The target is 5-hydroxyisourate hydrolase, an enzyme of uric acid breakdown. Its site spans several strands and their adjoining loops, and combines hydrophobic side chains, exposed backbone and a group of arginines.

Target sequence: MSLSTHVLDTARGRPAPGLQVTCERRDGDGWQHLTTRETNDDGRIGDLLGREELTAGVHRLTFATGAWAAAHGRETFWPEVTVTFEIAAPDEHHHVPLLLSPFGYSTYRGS

Starting antibody Fv: VH: EVQLVESGAEVKKPGSSVKVSCKASGYTSSEDFTHWVRQAPGQGLEWMGGILPAPGAPYYAQKFQGRVTITADESTSTAYMELSSLRSEDTAVYYCARSEIDYLRALEVWGQGTTVTVSS VL: QSALTQPASVSGSLGQSVTISCTGTSSDFDDDGFDSWYQQHPGKAPNLMIYEGKRTSGVSNRFSGSKSGNTASLTISGLQAEDEADYYCSSGYGKNFQVFGGGTKLTVL

Predicted complex (target, then binder):
């Protein structure tokens, strides 16, 4: 059981390596920082939150798309992308990927 | 190992719509991307759009934005492409093709093609 | 330029080599770009031959891809009759995950 992500650079049709992803959990009126990791060479973070870190509640991922685009000479409208979602069953695997284009993005709950 | 089978040929009148299906069989992955590519008689290949089956988020070529609708049914491993307001220049073979999401432009598996004829 | 440009036709004799060019922008074929090539026989679906300059599984080593500047090239050595087909280069741009060249008809003499 874990929280994972996967970033695809759709302009090149390939993974987006070295992209920072910050995970936070809602804590009252604010957000508790849980971790900041980078995507690997396959554009993935398989254990952004491990089994013992995964708890119920509202979470968000912030993708450092602007910094990544600058480092890779890419055009982007998105200085960052934040995706807010709810973990209701922390005993399940949660996969929250990002399909990133210069002027659009998609996200979804995957497998 | 993956096979793609498309629906049968269609003859349509101008102004109508057509919906082509593409059923995948064999080993499949939730991260496989289904593409739609058409080819008019004697012409080249033209990418129309594509979709991930879950969450069913479609992507459209700019040329077809507003006329094409791409959907997927995860339970049947089937993607659909619907083209509206048909004109004679939409007469073509419509292919579905599949890639792994990490190699999005590698269309490794193709359907047999669906011939759509738009006649007045 | 949003489309990839290929010659309409090329020809070569059995056993010779031919090269099919595909001209795009520098971003299509720069160091981090890619070149893809599809072969299509009459009445058949296209078949992916080259992806990111590399042959796909089962493709003869007579086929090779290369790129330089704004141009990708497909070279077919030791031409055989079965190589007579249409060839399409491919890249991606913007909202399109695939952009195809106009196609090149190869005739084997």
């Amino acid at each position: 059981m874990s929280l994972s992500t996967h970033v695809l650079d759709t302009a090149r049709g390939r993974p987006a390596p070295g992209l920072q992803v910050t995970c936070e959990r809602r804590d009252g009126d604010g957000w508790q920082h849980l971790t900041t990791r980078e995507t690997n060479d396959d554009g993935r973070i398989g254990d952004l939150l491990g089994r013992e870190e995964l708890t119920a509640g509202v979470h968000r991922l912030t993708f450092a798309t602007g910094a990544w685009a600058a480092a890779h000479g890419r055009e982007t409208f998105w200085p960052e992308v934040t995706v807010t979602f709810e973990i209701a069953a922390p005993d399940e695997h949660h996969h929250v990927p990002l399909l990133l284009s210069p002027f659009g993005y998609s996200t979804y709950r995957g497998s | 190992e993956v096979q793609l089978v498309e629906s049968g040929a269609e003859v349509k009148k101008p102004g109508s719509s057509v919906k082509v299906s593409c059923k995948a069989s064999g080993y499949t992955s939730s991260e496989d991307f289904t593409h739609w590519v058409r080819q008019a008689p004697g012409q080249g290949l033209e990418w129309m759009g594509g979709i991930l089956p879950a969450p069913g988020a479609p992507y459209y070529a700019q040329k077809f934005q507003g006329r094409v609708t791409i959907t997927a049914d995860e339970s049947t491993s089937t993607a659909y492409m619907e083209l509206s307001s048909l004109r004679s220049e939409d007469t073509a073979v419509y292919y579905c093709a599949r890639s792994e999401i990490d190699y999005l432009r590698a269309l490794e598996v193709w359907g047999q093609g669906t011939t759509v004829t738009v006649s007045s | 330029q949003s489309a990839l440009t290929q010659p309409a036709s090329v020809s070569g004799s059995l056993g010779q080599s031919v090269t099919i060019s595909c001209t795009g922008t520098s971003s299509d074929f720069d160091d981090d770009g890619f070149d893809s090539w599809y072969q299509q026989h009459p009445g058949k679906a296209p078949n992916l031959m080259i992806y990111e300059g590399k042959r796909t599984s089962g493709v003869s080593n007579r086929f090779s891809g290369s790129k330089s500047g704004n141009t990708a090239s497909l070279t077919i050595s030791g031409l055989q009759a079965e190589d007579e087909a249409d060839y399409y280069c491919s890249s991606g741009y913007g909202k399109n995950f695939q952009v195809f060249g106009g196609g090149t008809k190869l005739t084997v003499l």

All structures and effects on binding described here, however plausible, are computed rather than measured. Numbering is sequential along each chain; antibody residues carry the prefix VH or VL, and residues without a prefix belong to the target.

In the starting model, CDR-H3 lies along the target's N-terminal segment. VH D102 hydrogen-bonds to H6 and forms a salt bridge with R44, VH Y103 rests against R14, VH L104 pairs its backbone with that of G13, and VH R105 bonds to the backbone of A11. CDR-H2 covers Y108, while VL E52 pairs with the charge of R14. Each variant is compared with the parent sequence, the best design up to that point.

The variant VH S30->N/VH R105->T/VH E108->G is expected to reduce affinity greatly. In the parent, VH S30 only grazes S111 and VH E108 makes no stable contact, whereas VH R105 engages A11 and R12. Loss of the arginine is a plausible cause, but the variant cannot be placed reliably on the target, so its contacts are unknown.

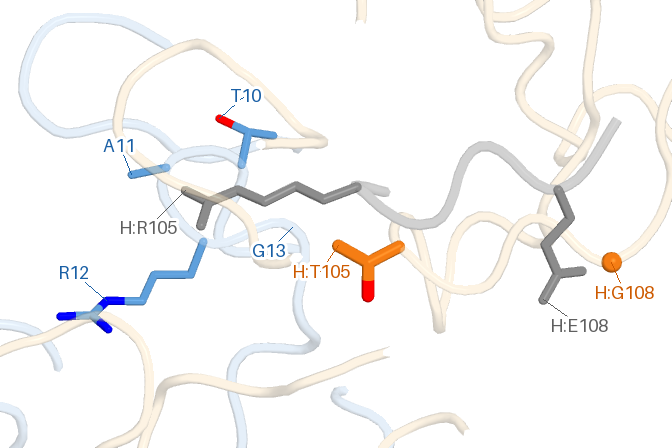
VH R105->T/VH E108->G near T10, A11, R12 and G13, with old side chains in gray, new ones in orange and target residues in blue. Here and below, any dashes link polar atoms that lie close in one sampled model; some don't hold up in repeat predictions, and the text doesn't count them.

With VH A54->V/VL N96->R, affinity is expected to fall. The valine in CDR-H2 packs against Y108, which alanine hardly reached, and neither residue at VL 96 in CDR-L3 holds a steady contact. A backbone hydrogen bond to R12 shifts from VL D32 to VL D31, and VH D102 comes close to D42. Repulsion between that last pair may outweigh the added packing.

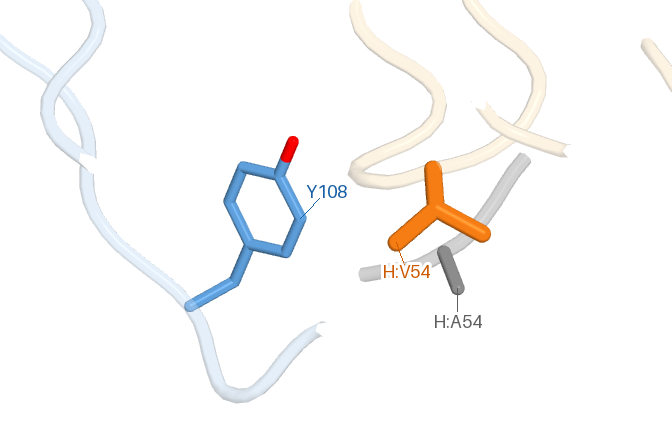
VH A54->V beside target Y108.

The combination VH L104->M/VL D31->P/VL F97->E is expected to enhance affinity. Methionine preserves the backbone bond to G13 and also reaches T10, which VL 97 gives up on becoming glutamate. VL 31 has no stable contact before or after. Elsewhere, VL N96 gains hydrogen bonds to T10 and S101, and VH R105 stops packing against R12. The flexible methionine may fit this surface better, though its effect is not isolated. All three replacements enter the parent sequence.

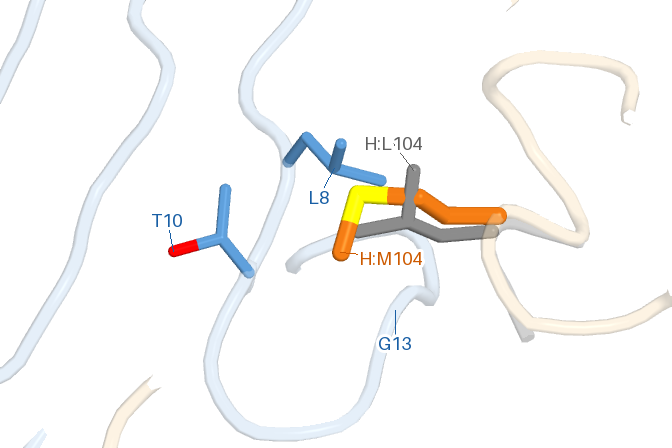
VH L104->M with target L8, T10 and G13.

Making VH P55->I/VH M104->I is expected to reduce affinity. VH I55 adds S106 to the existing contact with Y108. VH I104 keeps the backbone bond to G13 but packs against L8 instead of T10 and G13, and VL N96 loses its hydrogen bonds. A β-branched side chain at VH 104 may be poorly shaped to cover T10.

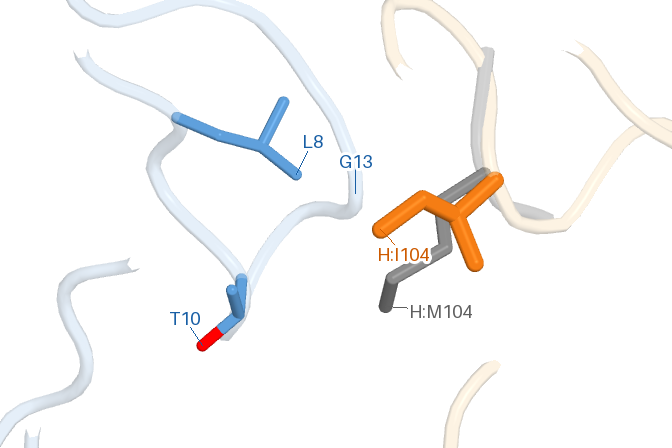
VH M104->I with target L8, T10 and G13.

For VH P55->V/VL N96->R, the prediction is enhanced affinity. Valine spans S106 and Y108, while the arginine trades the asparagine's hydrogen bonds for glancing contacts. VH E31 and VL E52 gain packing against Y108 and R14, respectively, and VH I101 moves from L8 to H6. The same arginine appeared in an unfavorable variant, which points tentatively to the valine, although the background differs. Both replacements are carried forward.

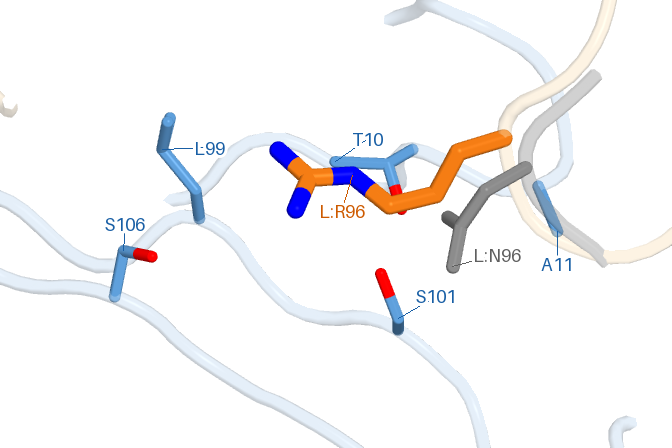
VL N96->R with target T10, A11, L99, S101 and S106.

The pair VH V55->L/VH M104->L is expected to reduce affinity sharply. Leucine at VH 55 touches the same residues as valine, but leucine at VH 104 no longer reaches T10. Packing also disappears between VH E31 and Y108, VH F33 and L8, and VH I101 and H6. Even conservative hydrophobic exchanges can apparently alter the seating of several loops.

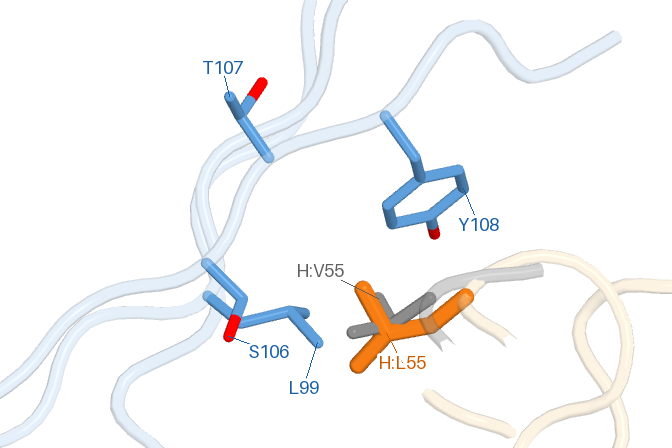
VH V55->L with target L99, S106, T107 and Y108.

With VH I101->V/VL D30->R/VL R96->S, a large reduction in affinity is expected. Valine still meets H6 and adds L8, and serine forfeits only marginal contacts. VL D30, however, forms a salt bridge with R12 in the parent, and arginine there makes no lasting contact. VH R105 also loses its bonds to the T10 and A11 backbone. Reversing a charge beside R12 plausibly unsettles the hold on this loop.

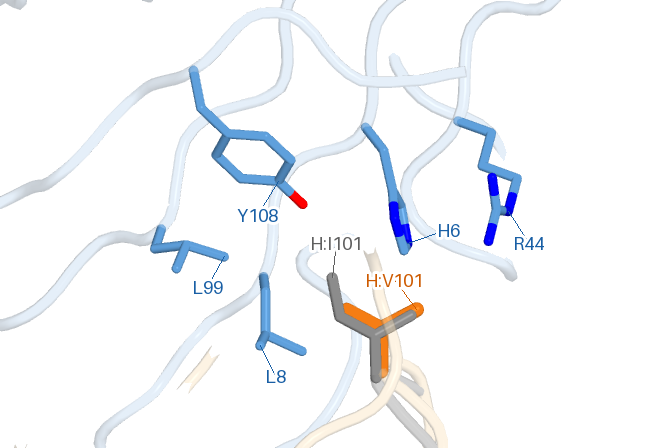
VH I101->V with target H6, L8, R44, L99 and Y108.

The variant VL Y51->W/VL E52->Y is expected to reduce affinity. The framework residue VL Y51 only brushes G13 and R14, and tryptophan finds no steady partner. Tyrosine at VL 52 still lies against R14 but cannot form the salt bridge, and the backbone hydrogen bond between VH D102 and R14 is lost. Aromatic packing seems a poor substitute for a complementary charge here.

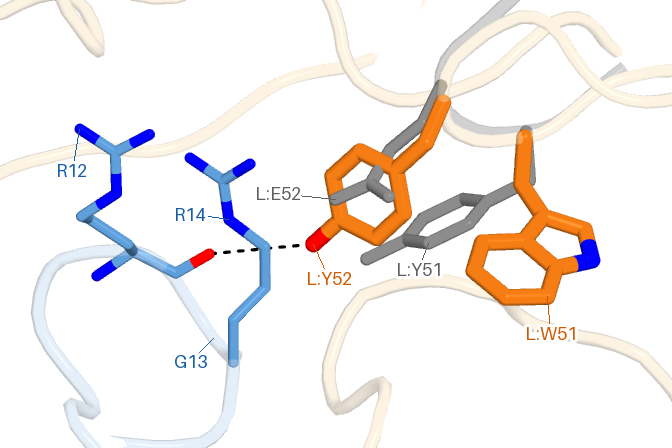
VL Y51->W/VL E52->Y with target R12, G13 and R14.

Introducing VH L52->R/VL Y51->F/VL R96->K is expected to reduce affinity greatly. The two VL positions touch the target only lightly in the parent, but VH L52 sits against L99 and Y108. Placing a charge on that hydrophobic patch is probably costly, although no dependable model of the complex emerges to confirm it.

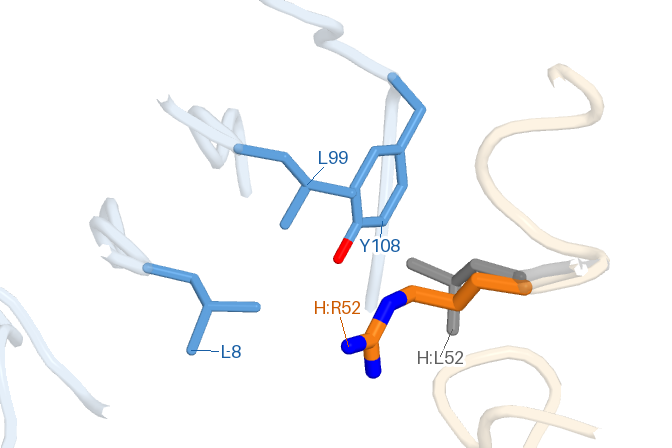
VH L52->R laid onto the parent's pose, with target L8, L99 and Y108.

For VH I101->M/VH Y103->E, affinity is expected to drop steeply. Methionine maintains the contact with H6. Glutamate gives up the tyrosine's packing against R14 and merely skims G13, while VH D102 and VL E52 also lose contacts with R14. An acid might seem a natural partner for arginine, but this position appears to need a broad ring for the side chain to lie against.

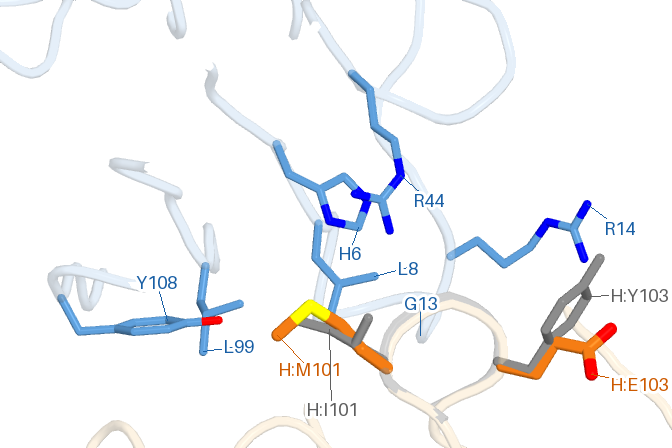
VH I101->M/VH Y103->E with target residues including H6, G13 and R14.

The pair VL F34->I/VL K95->G is expected to enhance affinity. VL 34 has no steady contact in either form. VL K95 packs against P102 and F103, whereas glycine uses its backbone to hydrogen-bond with T10 and A11. VL P31 now also rests against A11 and R74. Glycine's conformational freedom may let CDR-L3 settle against the target loop, though an indirect contribution from VL I34 is possible. Both join the parent sequence.

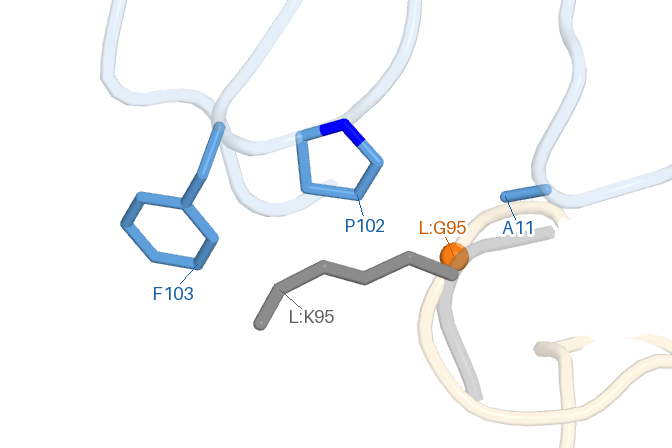
VL K95->G with target A11, P102 and F103.

With VL Y51->R/VL G95->I, much reduced affinity is predicted. Arginine loses the tyrosine's faint contacts with R12, G13 and R14, and isoleucine loses the glycine's backbone bonds, scarcely reaching T10. The bond from VH R105 to T10 goes too. A β-branched residue may restrict the loop, and added positive charge may be unwelcome near the target's arginines.

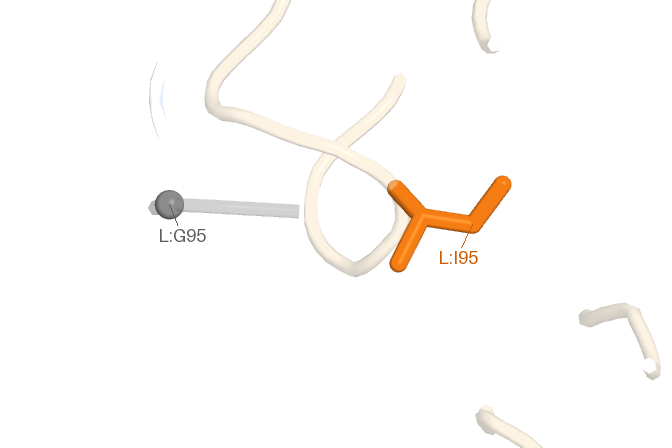
VL G95->I, with the parent laid onto the new pose and no target residue close enough to be drawn.

The variant VH I101->T/VL G95->Q is expected to reduce affinity. Threonine still touches H6, and glutamine retains the backbone bonds to T10 and A11 while adding contacts with P102 and F103. Glycine is therefore not essential for those bonds, and the local contacts do not explain the result. The cause may lie elsewhere: VH D102 approaches the like-charged D42, VH E31 loses its hydrogen bond to Y108, and VL P31 leaves R74.

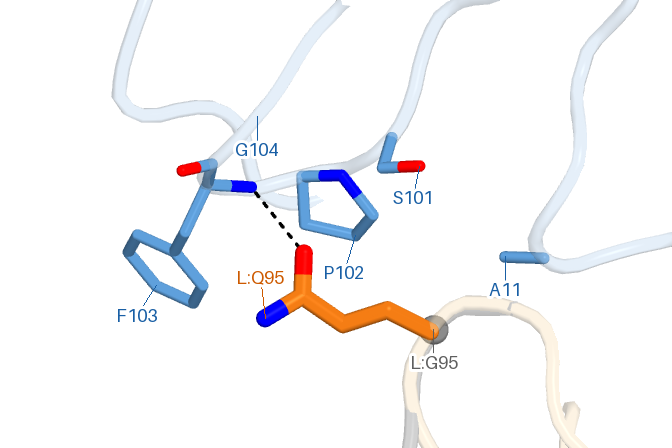
VL G95->Q with target A11, S101, P102, F103 and G104.

Making VH R105->T/VL D30->G is expected to reduce affinity severely. In this parent, VH R105 hydrogen-bonds to the backbone of T10, A11 and R12 and packs against R12; the short threonine does none of this. VL D30 is by now peripheral, and glycine has no stable contact, but neighboring VL P31 loses its packing and VL D32 switches its salt bridge from R12 to R74. The missing arginine is the likelier main cause.

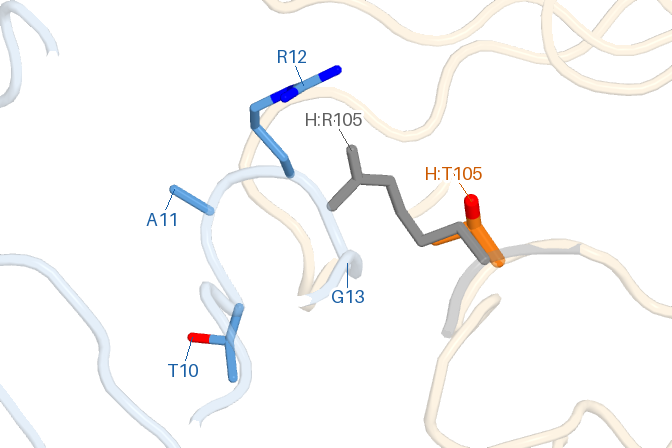
VH R105->T with target T10, A11, R12 and G13.

For VH R105->T/VL P31->D/VL G95->N, the expected reduction in affinity is large. Threonine again abandons the target loop, aspartate lacks the proline's packing against A11 and R74, and asparagine bonds to T10 but no longer to A11. Every variant containing VH R105->T fares much worse than its parent, which strongly suggests that the arginine matters, even though it is never replaced alone.

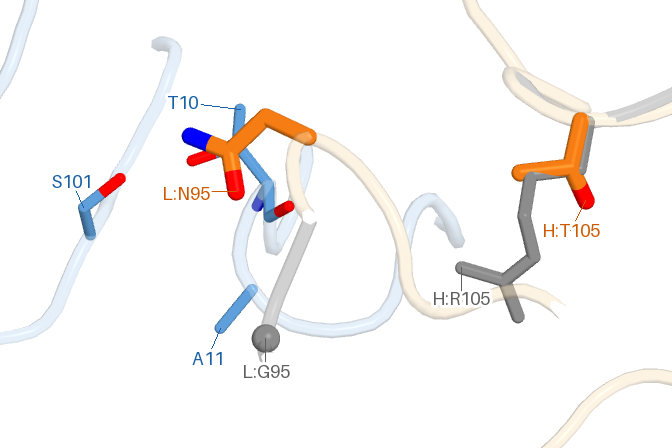
VL G95->N/VH R105->T, with the parent laid onto the new pose beside target T10, A11 and S101.

The best design carries VH P55->V/VH L104->M/VL D31->P/VL F34->I/VL K95->G/VL N96->R/VL F97->E, a set expected to enhance affinity greatly over the starting antibody. Its interface is modelled with confidence.

Final sequence: VH: EVQLVESGAEVKKPGSSVKVSCKASGYTSSEDFTHWVRQAPGQGLEWMGGILPAVGAPYYAQKFQGRVTITADESTSTAYMELSSLRSEDTAVYYCARSEIDYMRALEVWGQGTTVTVSS VL: QSALTQPASVSGSLGQSVTISCTGTSSDFDPDGIDSWYQQHPGKAPNLMIYEGKRTSGVSNRFSGSKSGNTASLTISGLQAEDEADYYCSSGYGGREQVFGGGTKLTVL

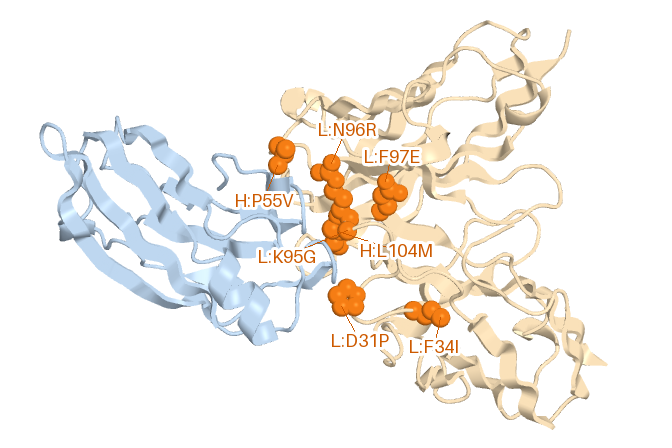
The whole final complex, with the target in pale blue, the antibody in pale orange and side chains that differ from the start as orange spheres.

The predictions favor a binder whose CDR-H3 follows the target from H6 to P15. This takes isoleucine at VH 101 against H6, an acid at VH 102 for H6 and R44, an aromatic ring at VH 103 against R14, a flexible methionine at VH 104 over T10 and G13, and arginine at VH 105 to bond with the exposed backbone from T10 to R12. On the light chain, they favor acids at VL 32 and VL 52 for R12 and R14, proline at VL 31 against A11 and R74, and glycine at VL 95 for backbone bonds to T10 and A11. Around Y108, they favor modest hydrophobic side chains, namely VH L52, VH A54 and VH V55, with VH E31 supplying a hydrogen bond and VH F33 covering nearby L8.

The predictions disfavor shortening VH R105, putting a charge in place of VH L52 or VH Y103, adding positive charge near R12 and R14, and using branched side chains at VH 104 or isoleucine at VL 95. Because the replacements always come in groups, each of these preferences is an inference from the pattern across variants.